Q: What surface of the target does the binder cover?

A: The target is a cyclic nucleotide-binding domain-containing protein from Bacteroidales. The site runs along a helical stretch and takes in neighbouring strands and loops. All structures and outcomes here are computed predictions, and none has been checked by experiment.

Q: Here are the starting sequences.

Target: MNPDLLFFCTMCREKSQDEIARLKCTIDHTIKHYKKGEYIAYQGDVISQLYMLSKGKVKTEIVSDSGLTLSVEEISAPYPLAAAFIFAENNRFPVDVIALDDSEILFITKDSVEKQMAKCPGFLRGFMAFNADRVQFLSERLKIFSQKGIKAKIAYYILQHDKNGSFELGKSIASLAEYFGVERPSLSRAISEMAASGIIEFEGGKGKILNYNEIKELLG

Binder, a 66-residue minibinder: MSPQEKFIFLLLIQELKGLLDSLKAFSKRKDFDYKEFKKFIDKHFSKDVKDLFKEFLEFILKREKQ

A model of the two together, with the target as the first chain:
């Protein structure tokens, strides 16, 4: 058993459920419950506490300057919301946070987080690991966004997931479209066109790269 | 940039600031161990991410030599 796992990791769901129970027993907290559709936080709200999503599912959204609502992420429990912002100089929510399912949030004060970090190196390492994983995720997403055109985004993504000519999307088409910031029908059509032209084989979320030169030419 | 790209970029900047603050907190501990810190960096940062904020990582790692 690793005593350093006092902070949740997005990749360790079964252990994360155990860590929620340990967190409830170890650190002072308050609990609030939210019904589907309720706002948990509004863009601009001051972040004075860690928001630990312990049950349920949320989405994050922003309202653009034109008034258009843009979906940013869907996040399933367990997950420490706003973890990177609690100690930031600009410690305000950059997004609205809305419950997609009935959800439970544990609120842990900034002081309690700081005390646990000082007392337990494992908790601090877990916090650092979570933030590092977020940086990696957002960096990869930005690289996808920088690709001009849906086929370029697909080509980039496929190359990043290439294992000796084979790849798996690892996401549903709907999830991948959201990740790319494109419409699902457009993504599905682009994948089908790449398969029809002999660039890839694709079935059931898995495929093969048939022509690397054409994949690389799609990249801008 | 698209509106979504702009917001994701801003989120990345804010997440980087949060990460930098947590790394700073860790580096100030009395039991700080540069070997352990290097292992953490190597485990969690890809080459591309390391290149993205190389100056900060070098600053943190150089503290051991002073």
């Amino acid at each position: 058993m690793n005593p350093d796992l006092l902070f949740f990791c997005t990749m360790c769901r079964e252990k994360s459920q155990d860590e929620i129970a340990r967190l409830k027993c170890t650190i002072d907290h308050t609990i609030k419950h939210y019904k589907k559709g309720e706002y948990i936080a509004y863009q601009g709200d001051v972040i004075s506490q860690l928001y630990m999503l312990s049950k349920g599912k949320v989405k994050t959204e922003i309202v653009s300057d034109s008034g258009l609502t843009l979906s940013v992420e869907e996040i399933s429990a367990p997950y420490p919301l706003a973890a990177a912002f609690i100690f930031a100089e600009n410690n305000r929510f950059p997004v609205d946070v809305i419950a997609l399912d009935d959800s439970e949030i544990l609120f842990i004060t900034k002081d309690s987080v700081e005390k646990q970090m000082a007392k337990c190196p494992g908790f601090l390492r877990g916090f650092m690991a979570f933030n590092a994983d977020r940086v990696q995720f957002l960096s990869e997403r930005l690289k996808i966004f920088s690709q001009k055109g849906i086929k370029a985004k697909i080509a980039y993504y496929i190359l990043q997931h290439d294992k000796n000519g084979s790849f798996e999307l690892g996401k549903s088409i709907a999830s991948l479209a959201e990740y790319f910031g494109v419409e699902r029908p457009s993504l599905s059509r682009a994948i089908s066109e790449m398969a029809a032209s002999g660039i890839i084989e694709f079935e059931g979320g898995k495929g093969k790269i048939l022509n690397y030169n054409e994949i690389k030419e799609l990249l801008g | 940039m698209s509106p979504q790209e702009k917001f994701i970029f801003l989120l990345l900047i804010q997440e980087l600031k949060g990460l930098l603050d947590s790394l700073k907190a860790f580096s100030k501990r009395k039991d700080f161990d540069y070997k352990e810190f290097k292992k953490f960096i190597d485990k969690h940062f890809s080459k591309d991410v390391k290149d993205l904020f190389k100056e900060f990582l070098e600053f943190i790692l150089k503290r051991e030599k002073q």

Each design is compared with the reference, the best so far, and mutations always refer to the binder. What does D48E do, in its third helix?

A: The starting binder has no reliable placement on the target, so its residues, Asp48 included, have no known partners. The mutation is predicted to be neutral and is not kept. Glu48 rests against the target's Lys143 and forms a salt bridge with it, but this pairing brings no clear advantage.

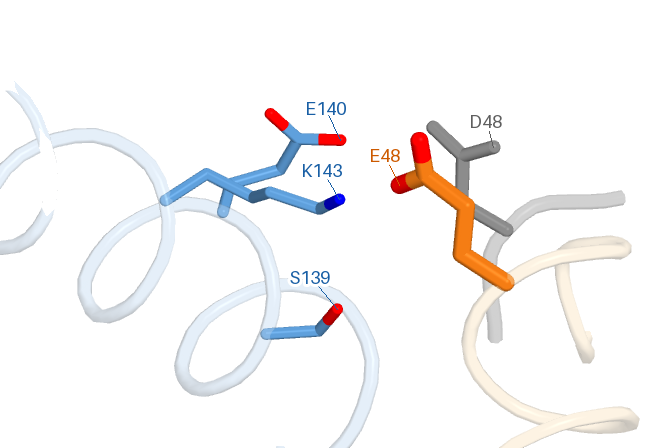
D48E beside the target's Ser139, Glu140 and Lys143, with the old side chain gray, the new one orange and target residues blue. The close-ups each come from a single predicted structure, whose polar contacts are dashed; the text counts only contacts that most of the models share.

Q: What about E5G, in the first helix?

A: Glu5 has no assigned partners either. The modelled interaction stays about the same, and so does the reference. Gly5, lacking a side chain, only grazes the target's Leu142 and Phe145.

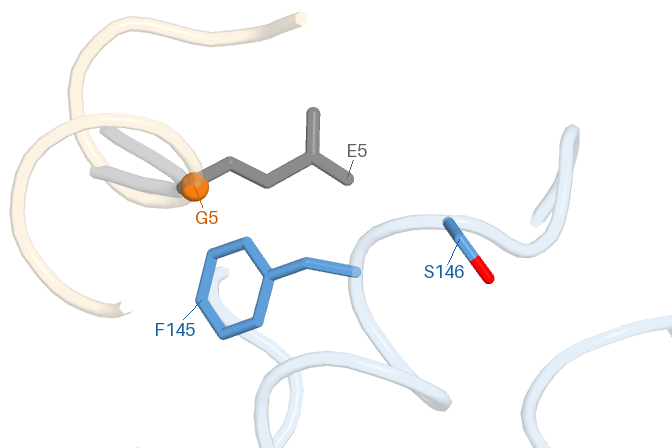
E5G near the target's Phe145 and Ser146.

Q: How do L12F, F26V and E36T fare together?

A: Leu12 and Phe26 are in the first helix and Glu36 in the second, all without known contacts. The combination is predicted to be neutral and is set aside. Phe12 lies against the target's Val72, Leu138, Arg141, Leu142 and Phe145. Val26 meets the target's Phe127 and Met128, and Thr36 its Arg125. Gains and losses could be cancelling out.

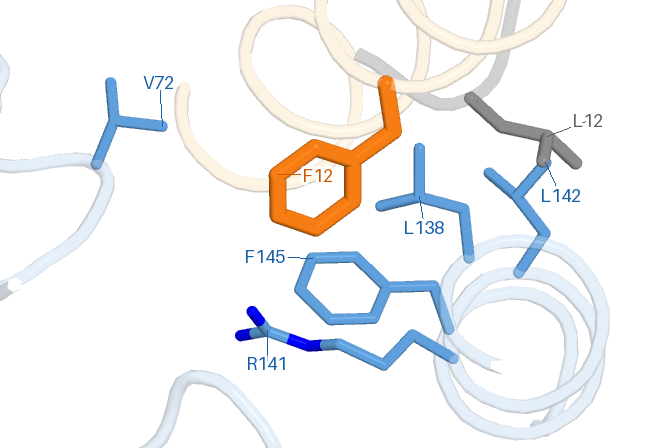
L12F among the target's Val72, Leu138, Arg141, Leu142 and Phe145, with the old binder overlaid on the new pose.

Q: And Q14E, R29K and F53W?

A: These alter the first helix, the following loop and the third helix, where the old residues' partners are unknown. The set is disfavored by the calculation and dropped. This design also lacks a dependable pose, so contacts cannot explain the decline or single out a mutation.

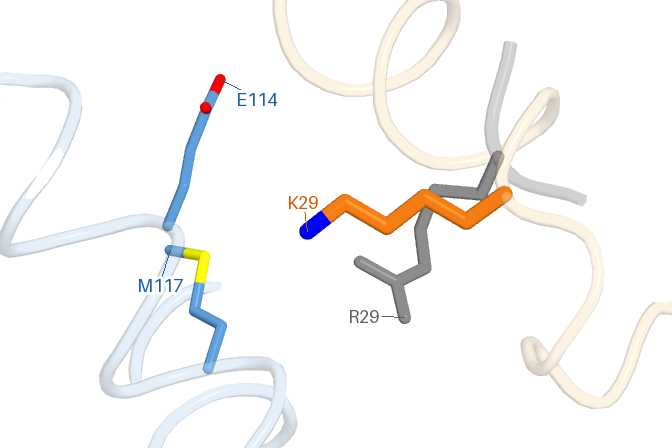
R29K near the target's Glu114 and Met117, with the old binder overlaid on the new pose.

Q: What happens with D21S, F45L and F53Y?

A: Asp21 is in the first helix, Phe45 in the loop before the third, and Phe53 in the third, again with no assigned contacts. The trio is predicted to diminish binding and is discarded. Its placement remains uncertain. Both designs that replace Phe53 decline, but each carries other mutations, so that position cannot take the blame.

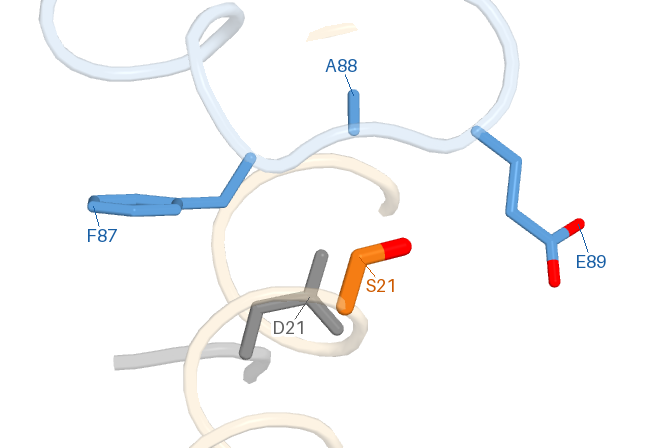
D21S near the target's Phe87, Ala88 and Glu89.

Q: What does F26P do alone?

A: Phe26, late in the first helix, has no established partners yet. Proline is predicted to be deleterious and is rejected. No trustworthy pose emerges, but proline lacks the backbone NH needed for helical hydrogen bonding and may distort this turn.

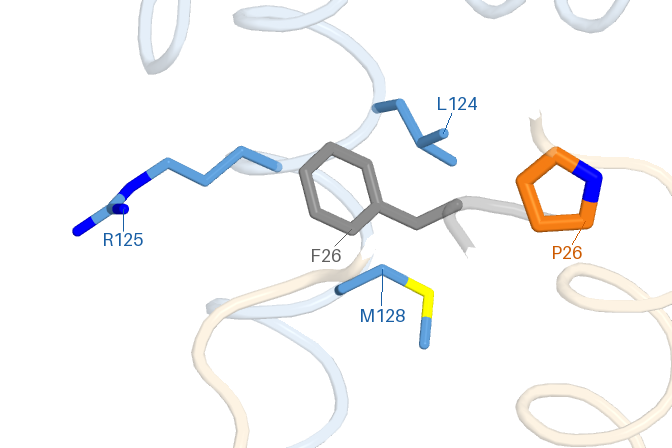
F26P near the target's Leu124, Arg125 and Met128.

Q: And E36P, in the second helix?

A: What Glu36 touches is unknown. The calculation neither favors nor disfavors the mutation, so the reference stands. The pose is still unresolved. Proline is often tolerated near the beginning of a helix, which may apply here.

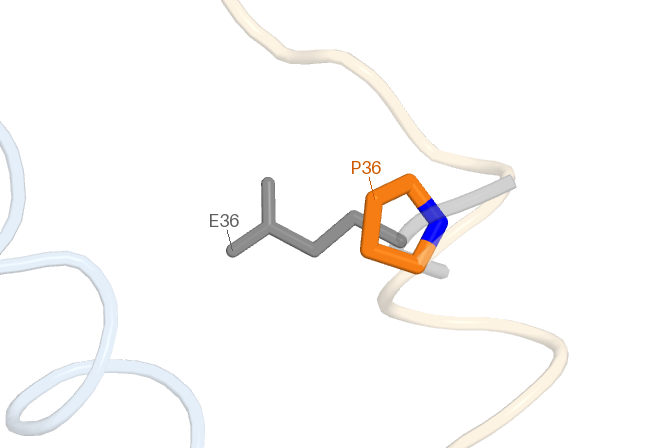
E36P with the old binder overlaid on the new pose and no target residue close enough to draw.

Q: How about L16M?

A: Leu16 sits midway along the first helix, without defined contacts. Predicted binding is essentially unchanged, and leucine stays. Methionine is similarly hydrophobic and close in size, but the design cannot be placed well enough to say more.

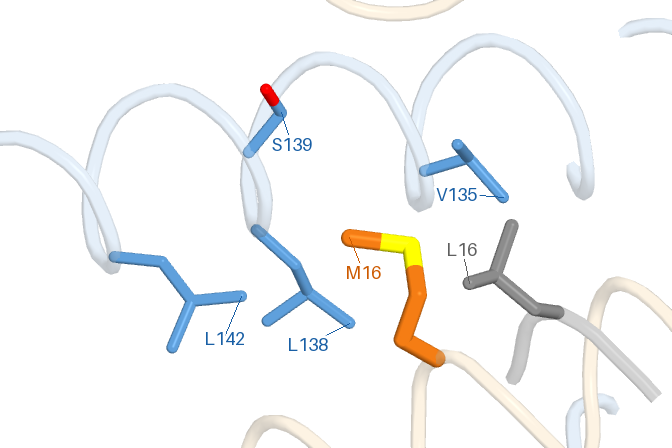
L16M near the target's Val135, Leu138, Ser139 and Leu142.

Q: What comes of Q4D?

A: Gln4, at the beginning of the first helix, likewise has no known partner. The mutation is predicted to stabilize the complex, and this design becomes the reference. The binder now has a credible pose, with Asp4 against the target's Leu70. That contact hardly explains the gain. A negative charge near a helix's amino end can steady the helix, which is one possible reason.

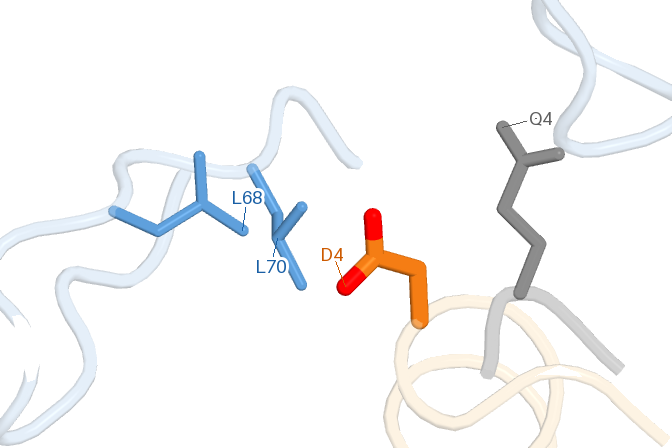
Q4D beside the target's Leu68 and Leu70, with the old binder overlaid on the new pose.

Q: With Asp4 in place, what do F7D, L19Y and E36D do?

A: In the first helix, Phe7 touches the target's Ile62 and Leu70, while Leu19 touches its Ala84, Asn131, Arg134 and Val135. Glu36 has no consistent partner. The modelled interaction gets stronger, and all three mutations are carried forward.

Tyr19 fits against the target's Ala83, Ala84, Phe130, Asn131, Arg134 and Leu138, and hydrogen-bonds to Arg134. Asp36 forms a salt bridge with the target's Arg125. Asp7 rests on the target's Ser64, though near the like charge of its Asp65. Meanwhile, the binder's Glu15 leaves the target's Ala84 and Leu138, and the binder's Leu16 picks up Leu138. The larger ring and the charge pair are plausible contributors, but no design separates them.

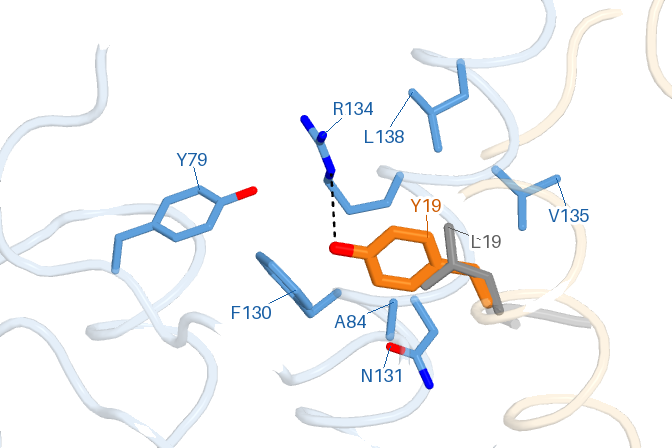
L19Y among the target's Tyr79, Ala84, Phe130, Asn131, Arg134, Val135 and Leu138.

Q: What is the effect of V49P?

A: Val49, in the third helix, lies against the target's Gln136 and Ser139. Proline is predicted to destabilize the complex severely and is not kept. The binder no longer has a reliable pose. Proline may disturb the local backbone as well as removing valine's packing.

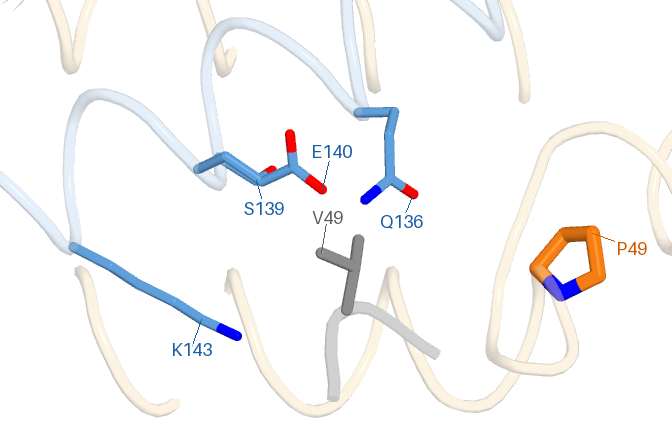
V49P near the target's Gln136, Ser139, Glu140 and Lys143, with the variant overlaid on the earlier pose.

Q: And S46N, in the loop just before that helix?

A: Ser46 hydrogen-bonds to the target's Gln136 through both its backbone and its side chain. The modelled interaction gets weaker, so serine stays. Asn46 keeps both kinds of bond, leaving the local contacts with no explanation to offer. Farther away, the binder's Tyr19 loses its hydrogen bond to the target's Arg134, though that need not be the cause.

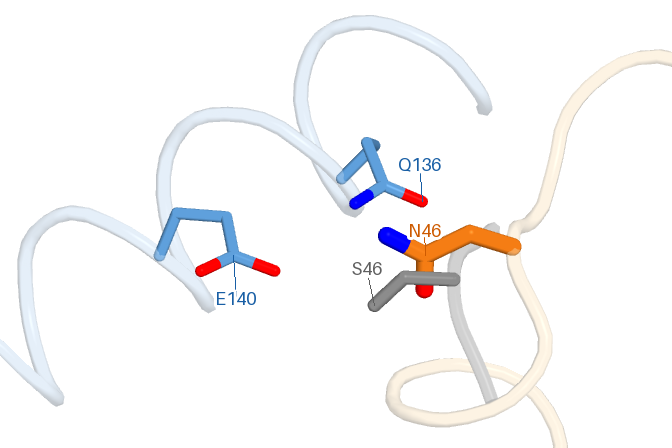
S46N beside the target's Gln136 and Glu140.

Q: What does F26V do by itself on this reference?

A: Here Phe26 covers the target's Phe87, Met117, Leu124, Phe127 and Met128. The mutation is predicted to be neutral and is not adopted. Val26 keeps the target's Leu124, Phe127 and Met128, while the binder's His44 loses touch with the target's Ala132. A smaller hydrophobic side chain seems sufficient for this patch. That suggests proline's earlier cost came from the backbone rather than the missing ring, although the surrounding sequence differed.

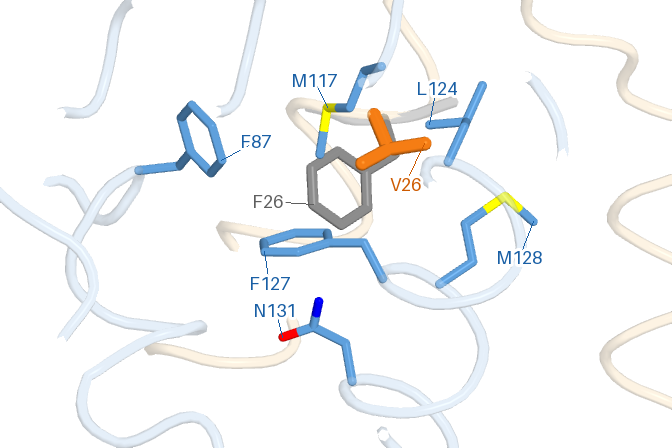
F26V among the target's Phe87, Met117, Leu124, Phe127 and Met128.

Q: How does M1A fare?

A: Met1, at the binder's tip, just brushes the target's Phe145. The calculation shows no real preference, and the reference is unchanged. Ala1 has no lasting contact, while the binder's Asp36 adds packing against the target's Arg125. The tip probably contributes little.

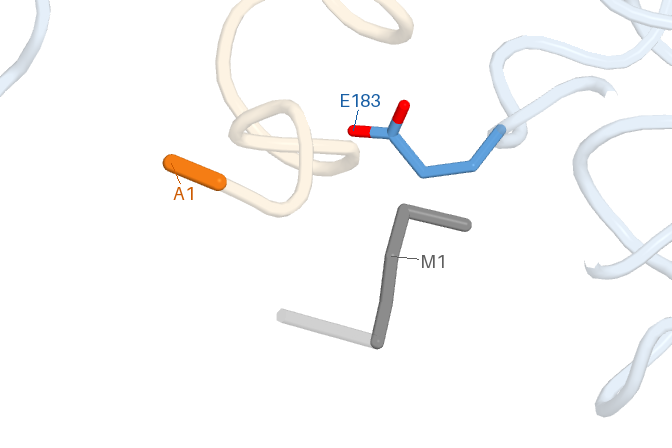
M1A near the target's Glu183, with the old binder overlaid on the new pose.

Q: What about A25K?

A: Ala25, late in the first helix, makes no consistent contact with the target. Lysine is predicted to boost binding greatly, giving a new reference. Lys25 lies against the target's Phe87, probably because its long chain reaches a ring that alanine cannot.

Other contacts shift too. The binder's Ser22, Phe26 and Asp36 gain packing with the target's Phe127, Glu114 and Arg125, respectively, so the whole region may seat better. Ser22 loses a hydrogen bond to the backbone of the target's Ala84, and the binder's His44 leaves the target's Ala132. The bond from the binder's Tyr19 to the target's Arg134 also disappears, so it looks dispensable.

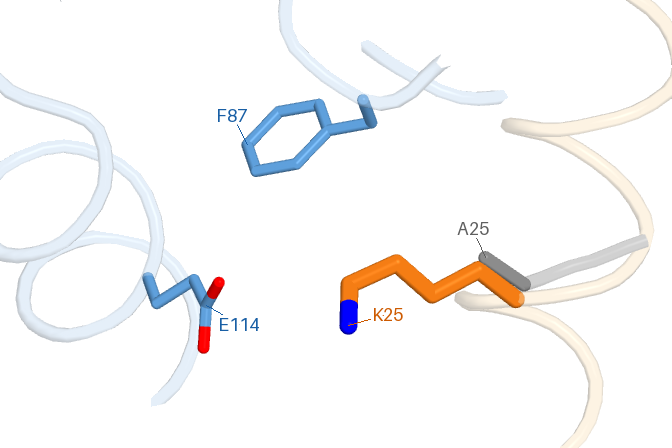
A25K beside the target's Phe87 and Glu114.

Q: With Lys25 included, what does F37V do?

A: Phe37, in the second helix, sits against the target's Met128 and Ala132. The mutation is strongly disfavored by the calculation and is dropped. The pose becomes uncertain. Valine may be too short to fill the space between the helices, and it is also a poorer helix former.

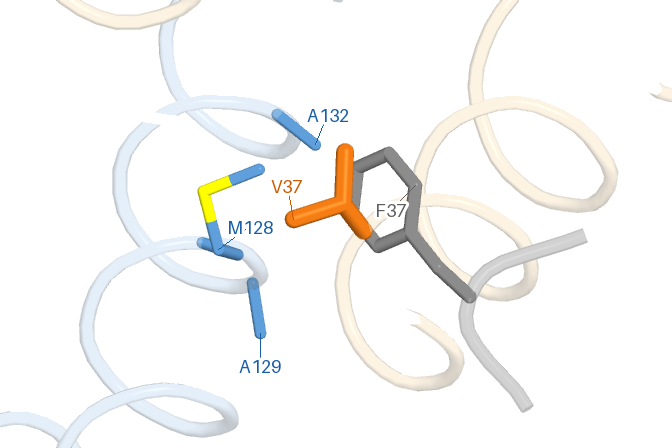
F37V near the target's Met128, Ala129 and Ala132, with the variant overlaid on the earlier pose.

Q: And F32Y?

A: Phe32, in the loop between the first two helices, contacts the target's Met128. Tyrosine is predicted to be highly deleterious, so phenylalanine stays. No dependable pose remains to show why. Since only a hydroxyl is added, the ring may occupy a tight, nonpolar space with no room or partner for it.

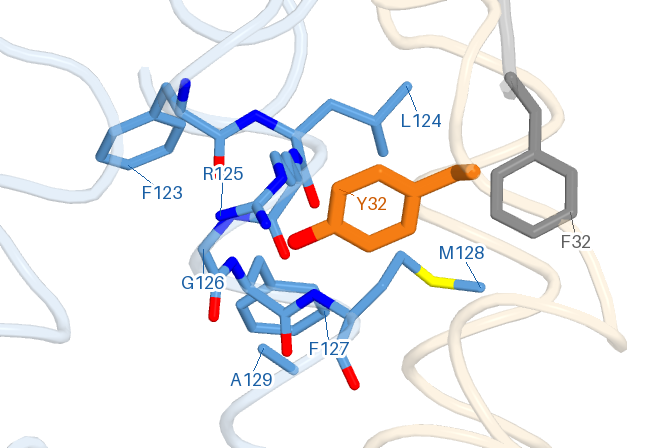
F32Y near the target's Leu124, Arg125, Phe127 and Met128, with the variant overlaid on the earlier pose.

Q: Which design is best overall?

A: The one carrying Q4D, F7D, L19Y, A25K and E36D. It is predicted to bind far better than the start, with a well-defined modelled interface.

Its sequence: MSPDEKDIFLLLIQELKGYLDSLKKFSKRKDFDYKDFKKFIDKHFSKDVKDLFKEFLEFILKREKQ

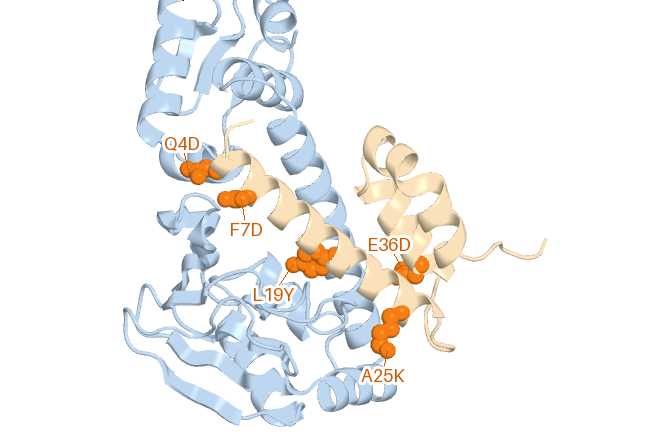
The whole final complex, with the target pale blue, the binder pale orange and side chains that differ from the start as orange spheres.

Q: What does this target want from a binder?

A: The predictions favor a long hydrophobic face along the target's helical stretch. The binder's Ile8, Phe9, Leu12, Ile13, Leu16 and Leu20 cover the target's surface from Val135 to Phe145, though their individual worth is not established. The binder's Leu23, Phe26, Phe32 and Phe37 gather around the target's Met128. Phenylalanine is preferred at binder positions 32 and 37, whereas 26 tolerates valine.

At the edges, the calculation favors the binder's Asp4 at the start of the first helix, Lys25 against the target's Phe87, and Ser46 and Val49 beside the target's Gln136. The binder's Tyr19 near the target's Phe130 and Asp36 opposite its Arg125 are supported only as a package with Asp7.

The predictions argue against proline at binder positions 26 and 49, asparagine at 46, shrinking Phe37 to valine, and adding a hydroxyl to Phe32.